# Editing a minibinder against a bacterial aminotransferase

Our target was a putative N-acetyl-LL-diaminopimelate aminotransferase from bacteria, or possibly one domain of it. Its binding site spanned helices, loops and strands, mixing hydrophobic and polar side chains.

The target sequence: MHQMMAAFKQRRDMFVAGLNEIPGISCRMPRGAFYAFANIRGTGMDSRACADFFLEQAGVACLSGASFGAAGEGFIRFSYANSLENLQEALERIRTALQKR

The starting minibinder, 94 residues long: SRREEIRRIYRELERIARGVRRSPGEVEEIGEEIADFILSVDVSVLGPQPRSIFEQFQKAVKVLRRNGASKRILFDMFAANALLLAAILKLLMQ

The binder's third helix lay across target L55 and L63 and hydrogen-bonded to target S64 and S67. Its fourth helix reached target Y35, A61 and R77.

All structures and binding effects here came from computation, not experiment. Each mutant was made from, and compared with, the best design so far, which I'll call the parent sequence.

## S to G at position 52, R to D at position 66

Let's begin in the third helix, where binder S52 hydrogen-bonded to target S67 and binder R66 had no steady partner. Together, these edits were predicted to diminish binding. The mutant could not be placed reliably on the target. Losing the hydroxyl or reversing the charge could each have mattered.

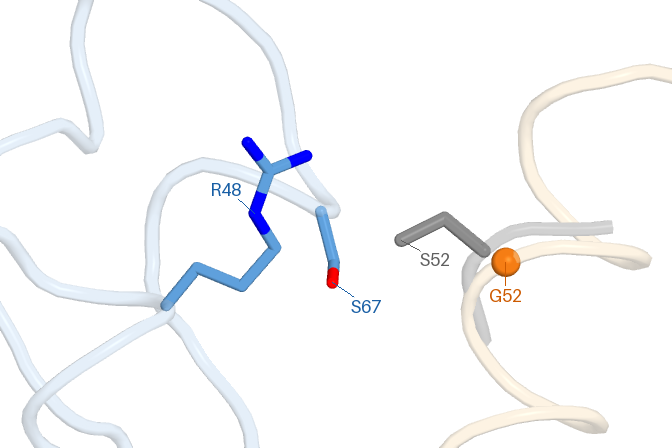
S to G at position 52 near target R48 and S67, with the old side chain gray, the new one orange and target residues blue. These views use one predicted model apiece and draw its polar contacts as dashes; the text counts only contacts that most of the models share.

## A to G at position 60

Binder A60 rested against target L55. The glycine mutant was a poorer predicted binder, with no dependable placement. Removing that methyl group probably cost hydrophobic packing and loosened the helix.

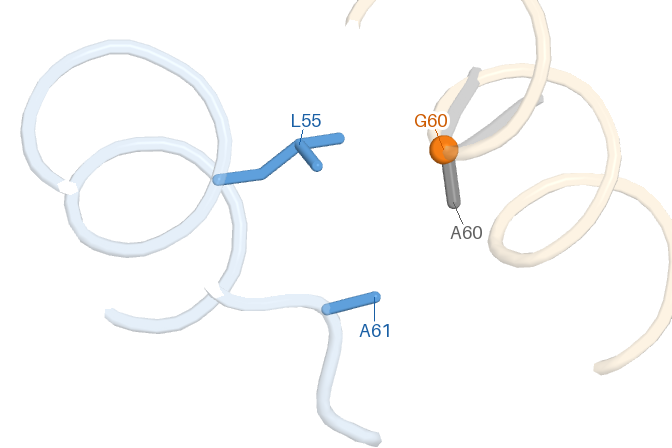
A to G at position 60, beside target L55 and A61.

## I to R at position 53, N to G at position 81

Binder I53 touched target L63, while binder N81 hydrogen-bonded to target R77. This pair was expected to reduce affinity, and the binder's position became uncertain. A charge beside leucine, a lost hydrogen bond, or both may have been responsible.

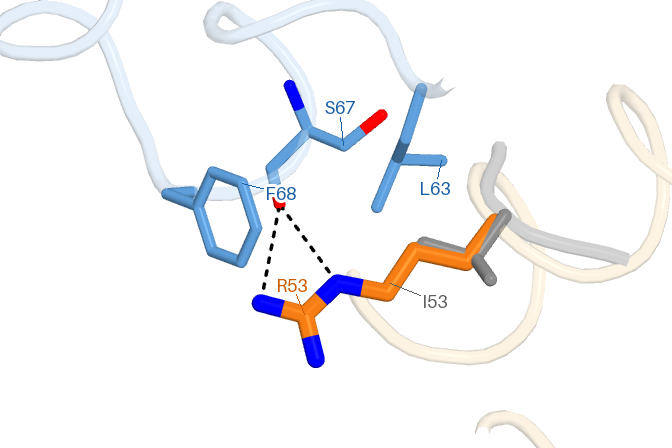
I to R at position 53, with target L63, S67 and F68.

## R to S at position 2

Over in the first helix, binder R2 made no lasting target contact. Predicted binding was essentially unchanged. Serine found no partner either, and the edit was not kept.

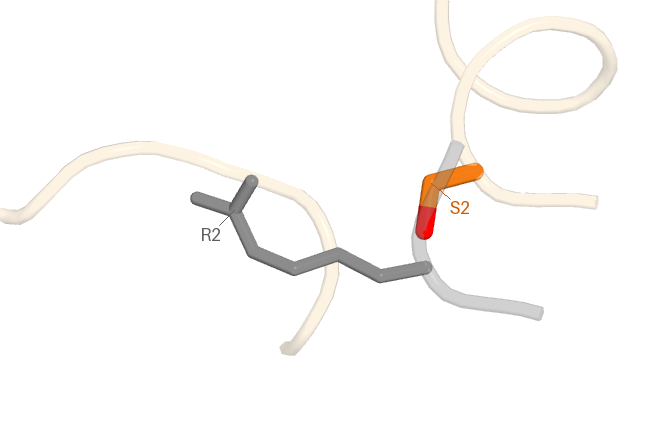
R to S at position 2, with no target residue close enough to draw.

## I to L at position 53

What about exchanging binder I53, which lay against target L63, for its isomer? Leucine was predicted to diminish binding, and no clear arrangement emerged. Since both residues are hydrophobic, side-chain shape probably mattered.

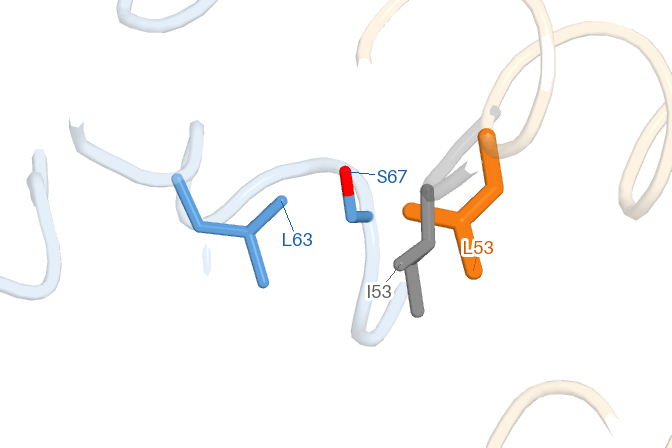
I to L at position 53, near target L63 and S67.

## V to N at position 63, A to V at position 80

Binder V63 leaned on target L55, and the backbone of binder A80 hydrogen-bonded to target Y35. The result was a poorer predicted binder whose contacts could not be trusted. Asparagine may have suited the leucine less well, or valine may have crowded a close backbone approach.

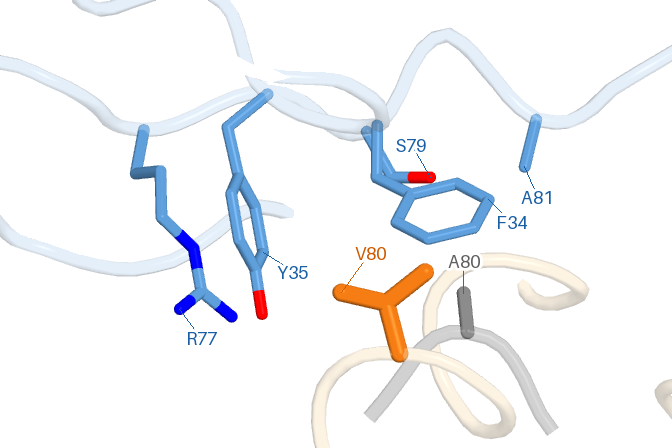
A to V at position 80, among target F34, Y35, R77, S79 and A81.

## Q to I at position 56

Binder Q56 touched target L63 and hydrogen-bonded to target S67 and the backbone of target S64. Isoleucine was expected to reduce affinity. The mutant had no convincing fit, plausibly because a hydrocarbon side chain cannot make those hydrogen bonds.

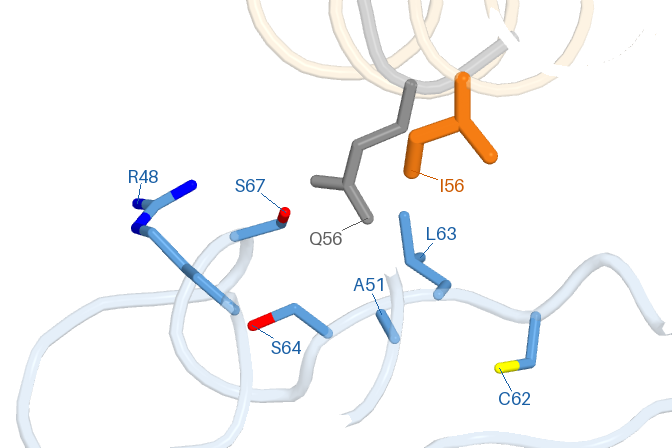
Q to I at position 56, facing target L63, S64 and S67.

## Q to R at position 56, N to A at position 81

This mutant replaced the same glutamine along with binder N81, the partner of target R77. The combination was predicted to diminish binding and left the complex poorly defined. Arginine may have mismatched the loop's hydrogen-bond geometry, and alanine lacked asparagine's amide. The starting design remained the parent sequence.

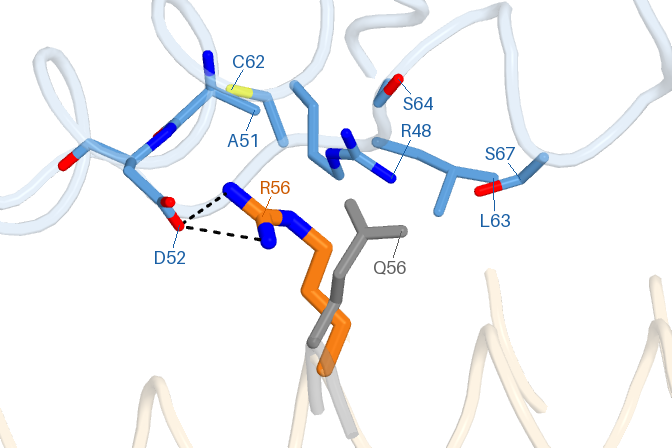
Q to R at position 56, with target R48, D52, L63, S64 and S67.

## E to Q at position 33, N to R at position 67

Neither binder E33, in the second helix, nor binder N67, in the third, touched the target consistently. These edits were predicted to boost binding greatly, and both entered the parent sequence.

Binder R67 hydrogen-bonded to the backbone of target E56 and lay against target G59, despite the positive target R93 nearby. Binder Q56 also gained contact with target R48, while binder Q33 stayed unengaged. Arginine's reach seemed the likelier explanation, though the edits were not tested separately.

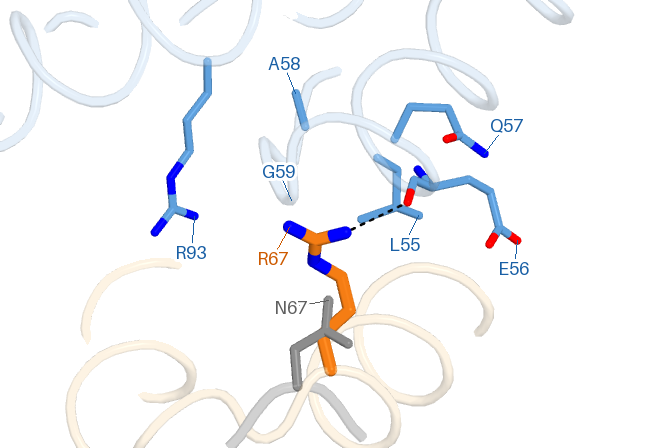
N to R at position 67, near target E56, G59 and R93.

## A to G at position 80, L to M at position 84

Binder A80 made its backbone hydrogen bond to target Y35, and binder L84 grazed target L63, F68 and R77. The mutant was a far poorer predicted binder.

Glycine kept the hydrogen bond, methionine settled against target F68 and R77, and binder D76 met target N82. However, binder I53 lost its packing against target S67 and F68, as did binder K59 against target D52. Gains along the fourth helix may have come at the third's expense.

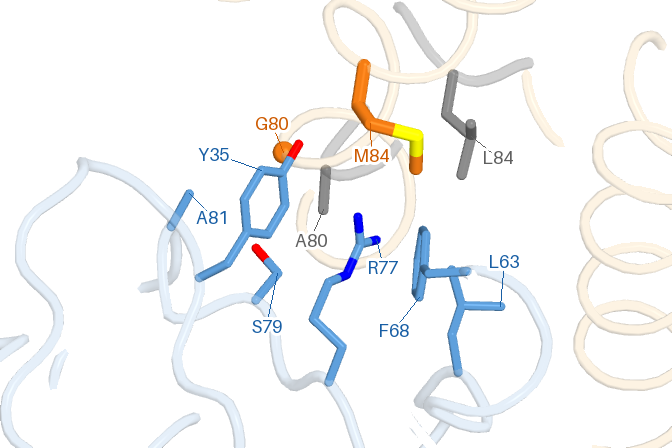
A to G at position 80 and L to M at position 84, with target Y35, L63, F68 and R77.

## V to T at position 43, R to N at position 67

Binder V43 sat in a loop without a steady target partner, while binder R67 engaged target E56 and G59. This pair was expected to reduce affinity sharply.

Threonine remained unengaged, and asparagine only brushed target E56. Packing also disappeared between binder I53 and target F68, and between binder K59 and target D52. That strengthened the case for arginine, although the loop edit could have contributed.

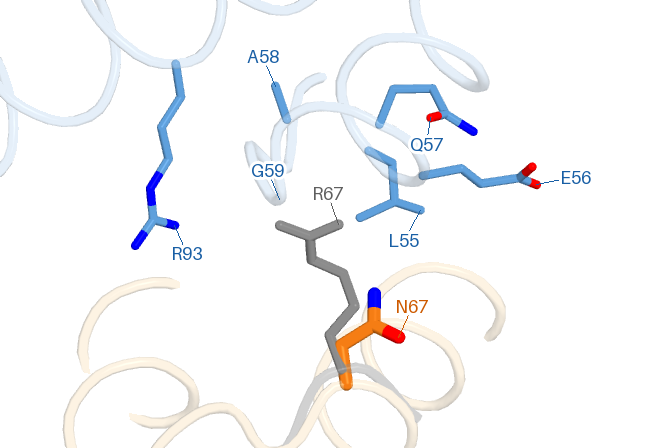
R to N at position 67, beside target E56, G59 and R93.

## L to F at position 64

Binder L64 nestled against target L55 and G59. Phenylalanine was predicted to diminish binding substantially. The ring kept those contacts and added target A61, but binder V63 lost contact with target E56, and binder R67 with target G59. The extra bulk probably displaced its neighbours.

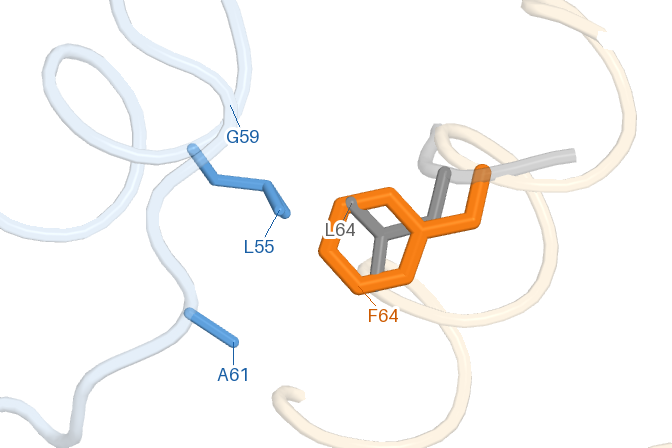
L to F at position 64, against target L55, G59 and A61.

## Q to K at position 49

Binder Q49 had originally hydrogen-bonded to the backbone of target S67, but in this parent sequence it only skimmed target S67, F68 and G69. Lysine gave a much poorer predicted binder. It skimmed the same residues, while binder I53 lost contact with target F68. The contacts did not explain so large an effect.

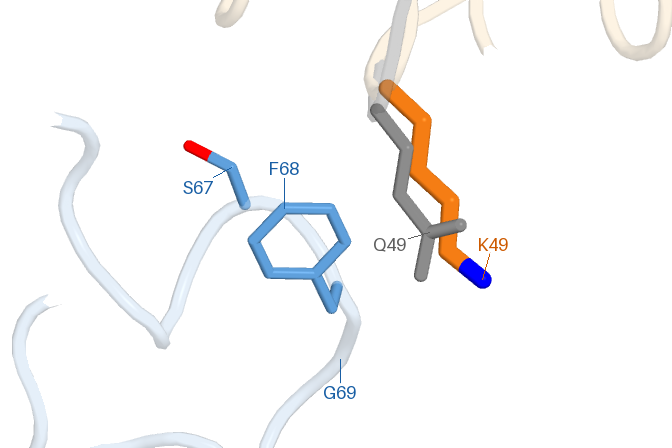
Q to K at position 49, near target S67, F68 and G69.

## Q to N at position 56

Back at binder Q56, the side chain now touched target R48 and L63 and still hydrogen-bonded to target S64 and S67. Shortening it was expected to reduce affinity greatly, and no reliable placement remained. Asparagine retained the amide, so the position apparently required glutamine's length as well.

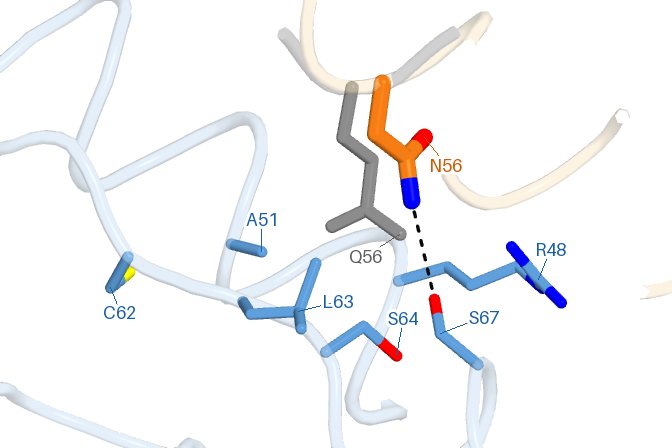
Q to N at position 56, with target R48, L63, S64 and S67.

## I to M at position 53, L to N at position 84

Binder I53 rested on target S67 and F68, while binder L84 lightly touched target L63, F68 and R77. Changing both made a far poorer predicted binder.

Methionine kept those isoleucine contacts, and asparagine grazed target Y35 and R77. Binder S52 lost its hydrogen bond to target S67, and binder K59 its packing against target D52. Either edit could have shifted the third helix.

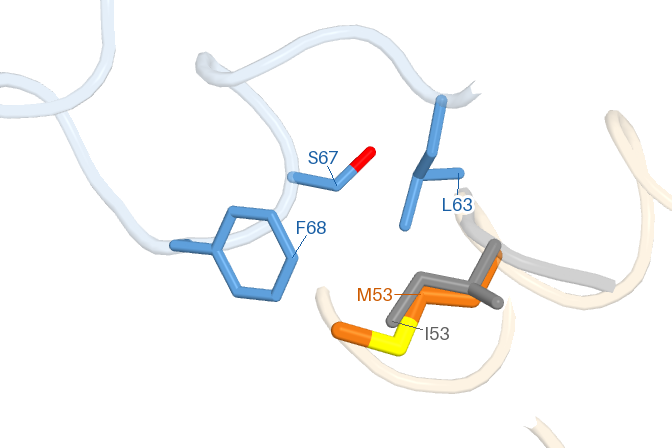
I to M at position 53, beside target L63, S67 and F68.

## I to K at position 73

Binder I73, in the fourth helix, had no persistent target contact. Lysine was expected to enhance affinity, and it was carried forward.

It formed a salt bridge with target E89, although target R93 was close. Binder D76 gained a hydrogen bond to target N86, and the backbone of binder A80 gained one to target S79. These additions apparently outweighed the lost packing of binder I53 against target S67 and binder K59 against target D52.

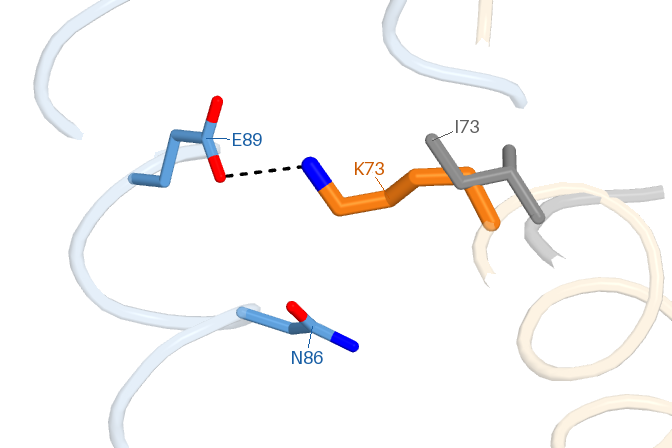
I to K at position 73, with target N86 and E89.

## What this target wanted from a binder

The best design carried E to Q at position 33, N to R at position 67 and I to K at position 73. It was a far better predicted binder than the start, with a confidently modelled interface.

Its sequence: SRREEIRRIYRELERIARGVRRSPGEVEEIGEQIADFILSVDVSVLGPQPRSIFEQFQKAVKVLRRRGASKRKLFDMFAANALLLAAILKLLMQ

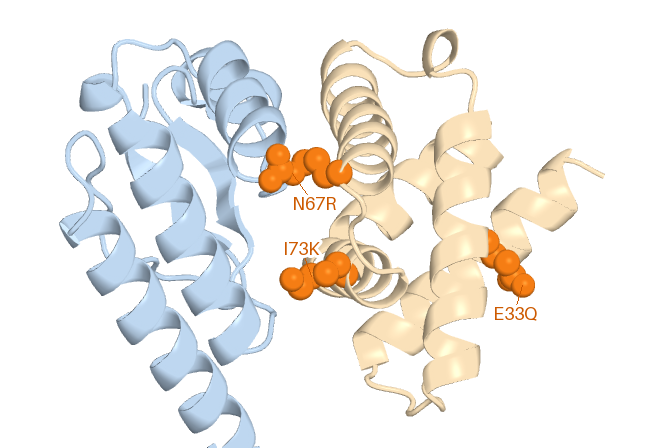
The final complex, with the target pale blue, the binder pale orange and side chains that differ from the start as orange spheres.

So what should we take away? The predictions favored a closely fitted hydrophobic core: binder I53 and F57 on target L63, binder A60, V63 and L64 on target L55, and binder M77 on target A61. Around it they favored hydrogen-bonding side chains, most clearly binder Q56. Binder S52 and N81 also made hydrogen bonds, but were only edited alongside other positions.

At the edges, the predictions favored long, positive side chains, with binder R67 reaching the backbone of target E56 and binder K73 pairing with target E89. Binder K59 and R66 added salt bridges to the acidic patch at target D52 and E56.

They argued against glycine at binder position 60, an aromatic ring at 64, lysine at 49, and even conservative swaps at 53 and 56. The favored designs preserved the existing core and added polar contacts from positions that had not yet engaged the target.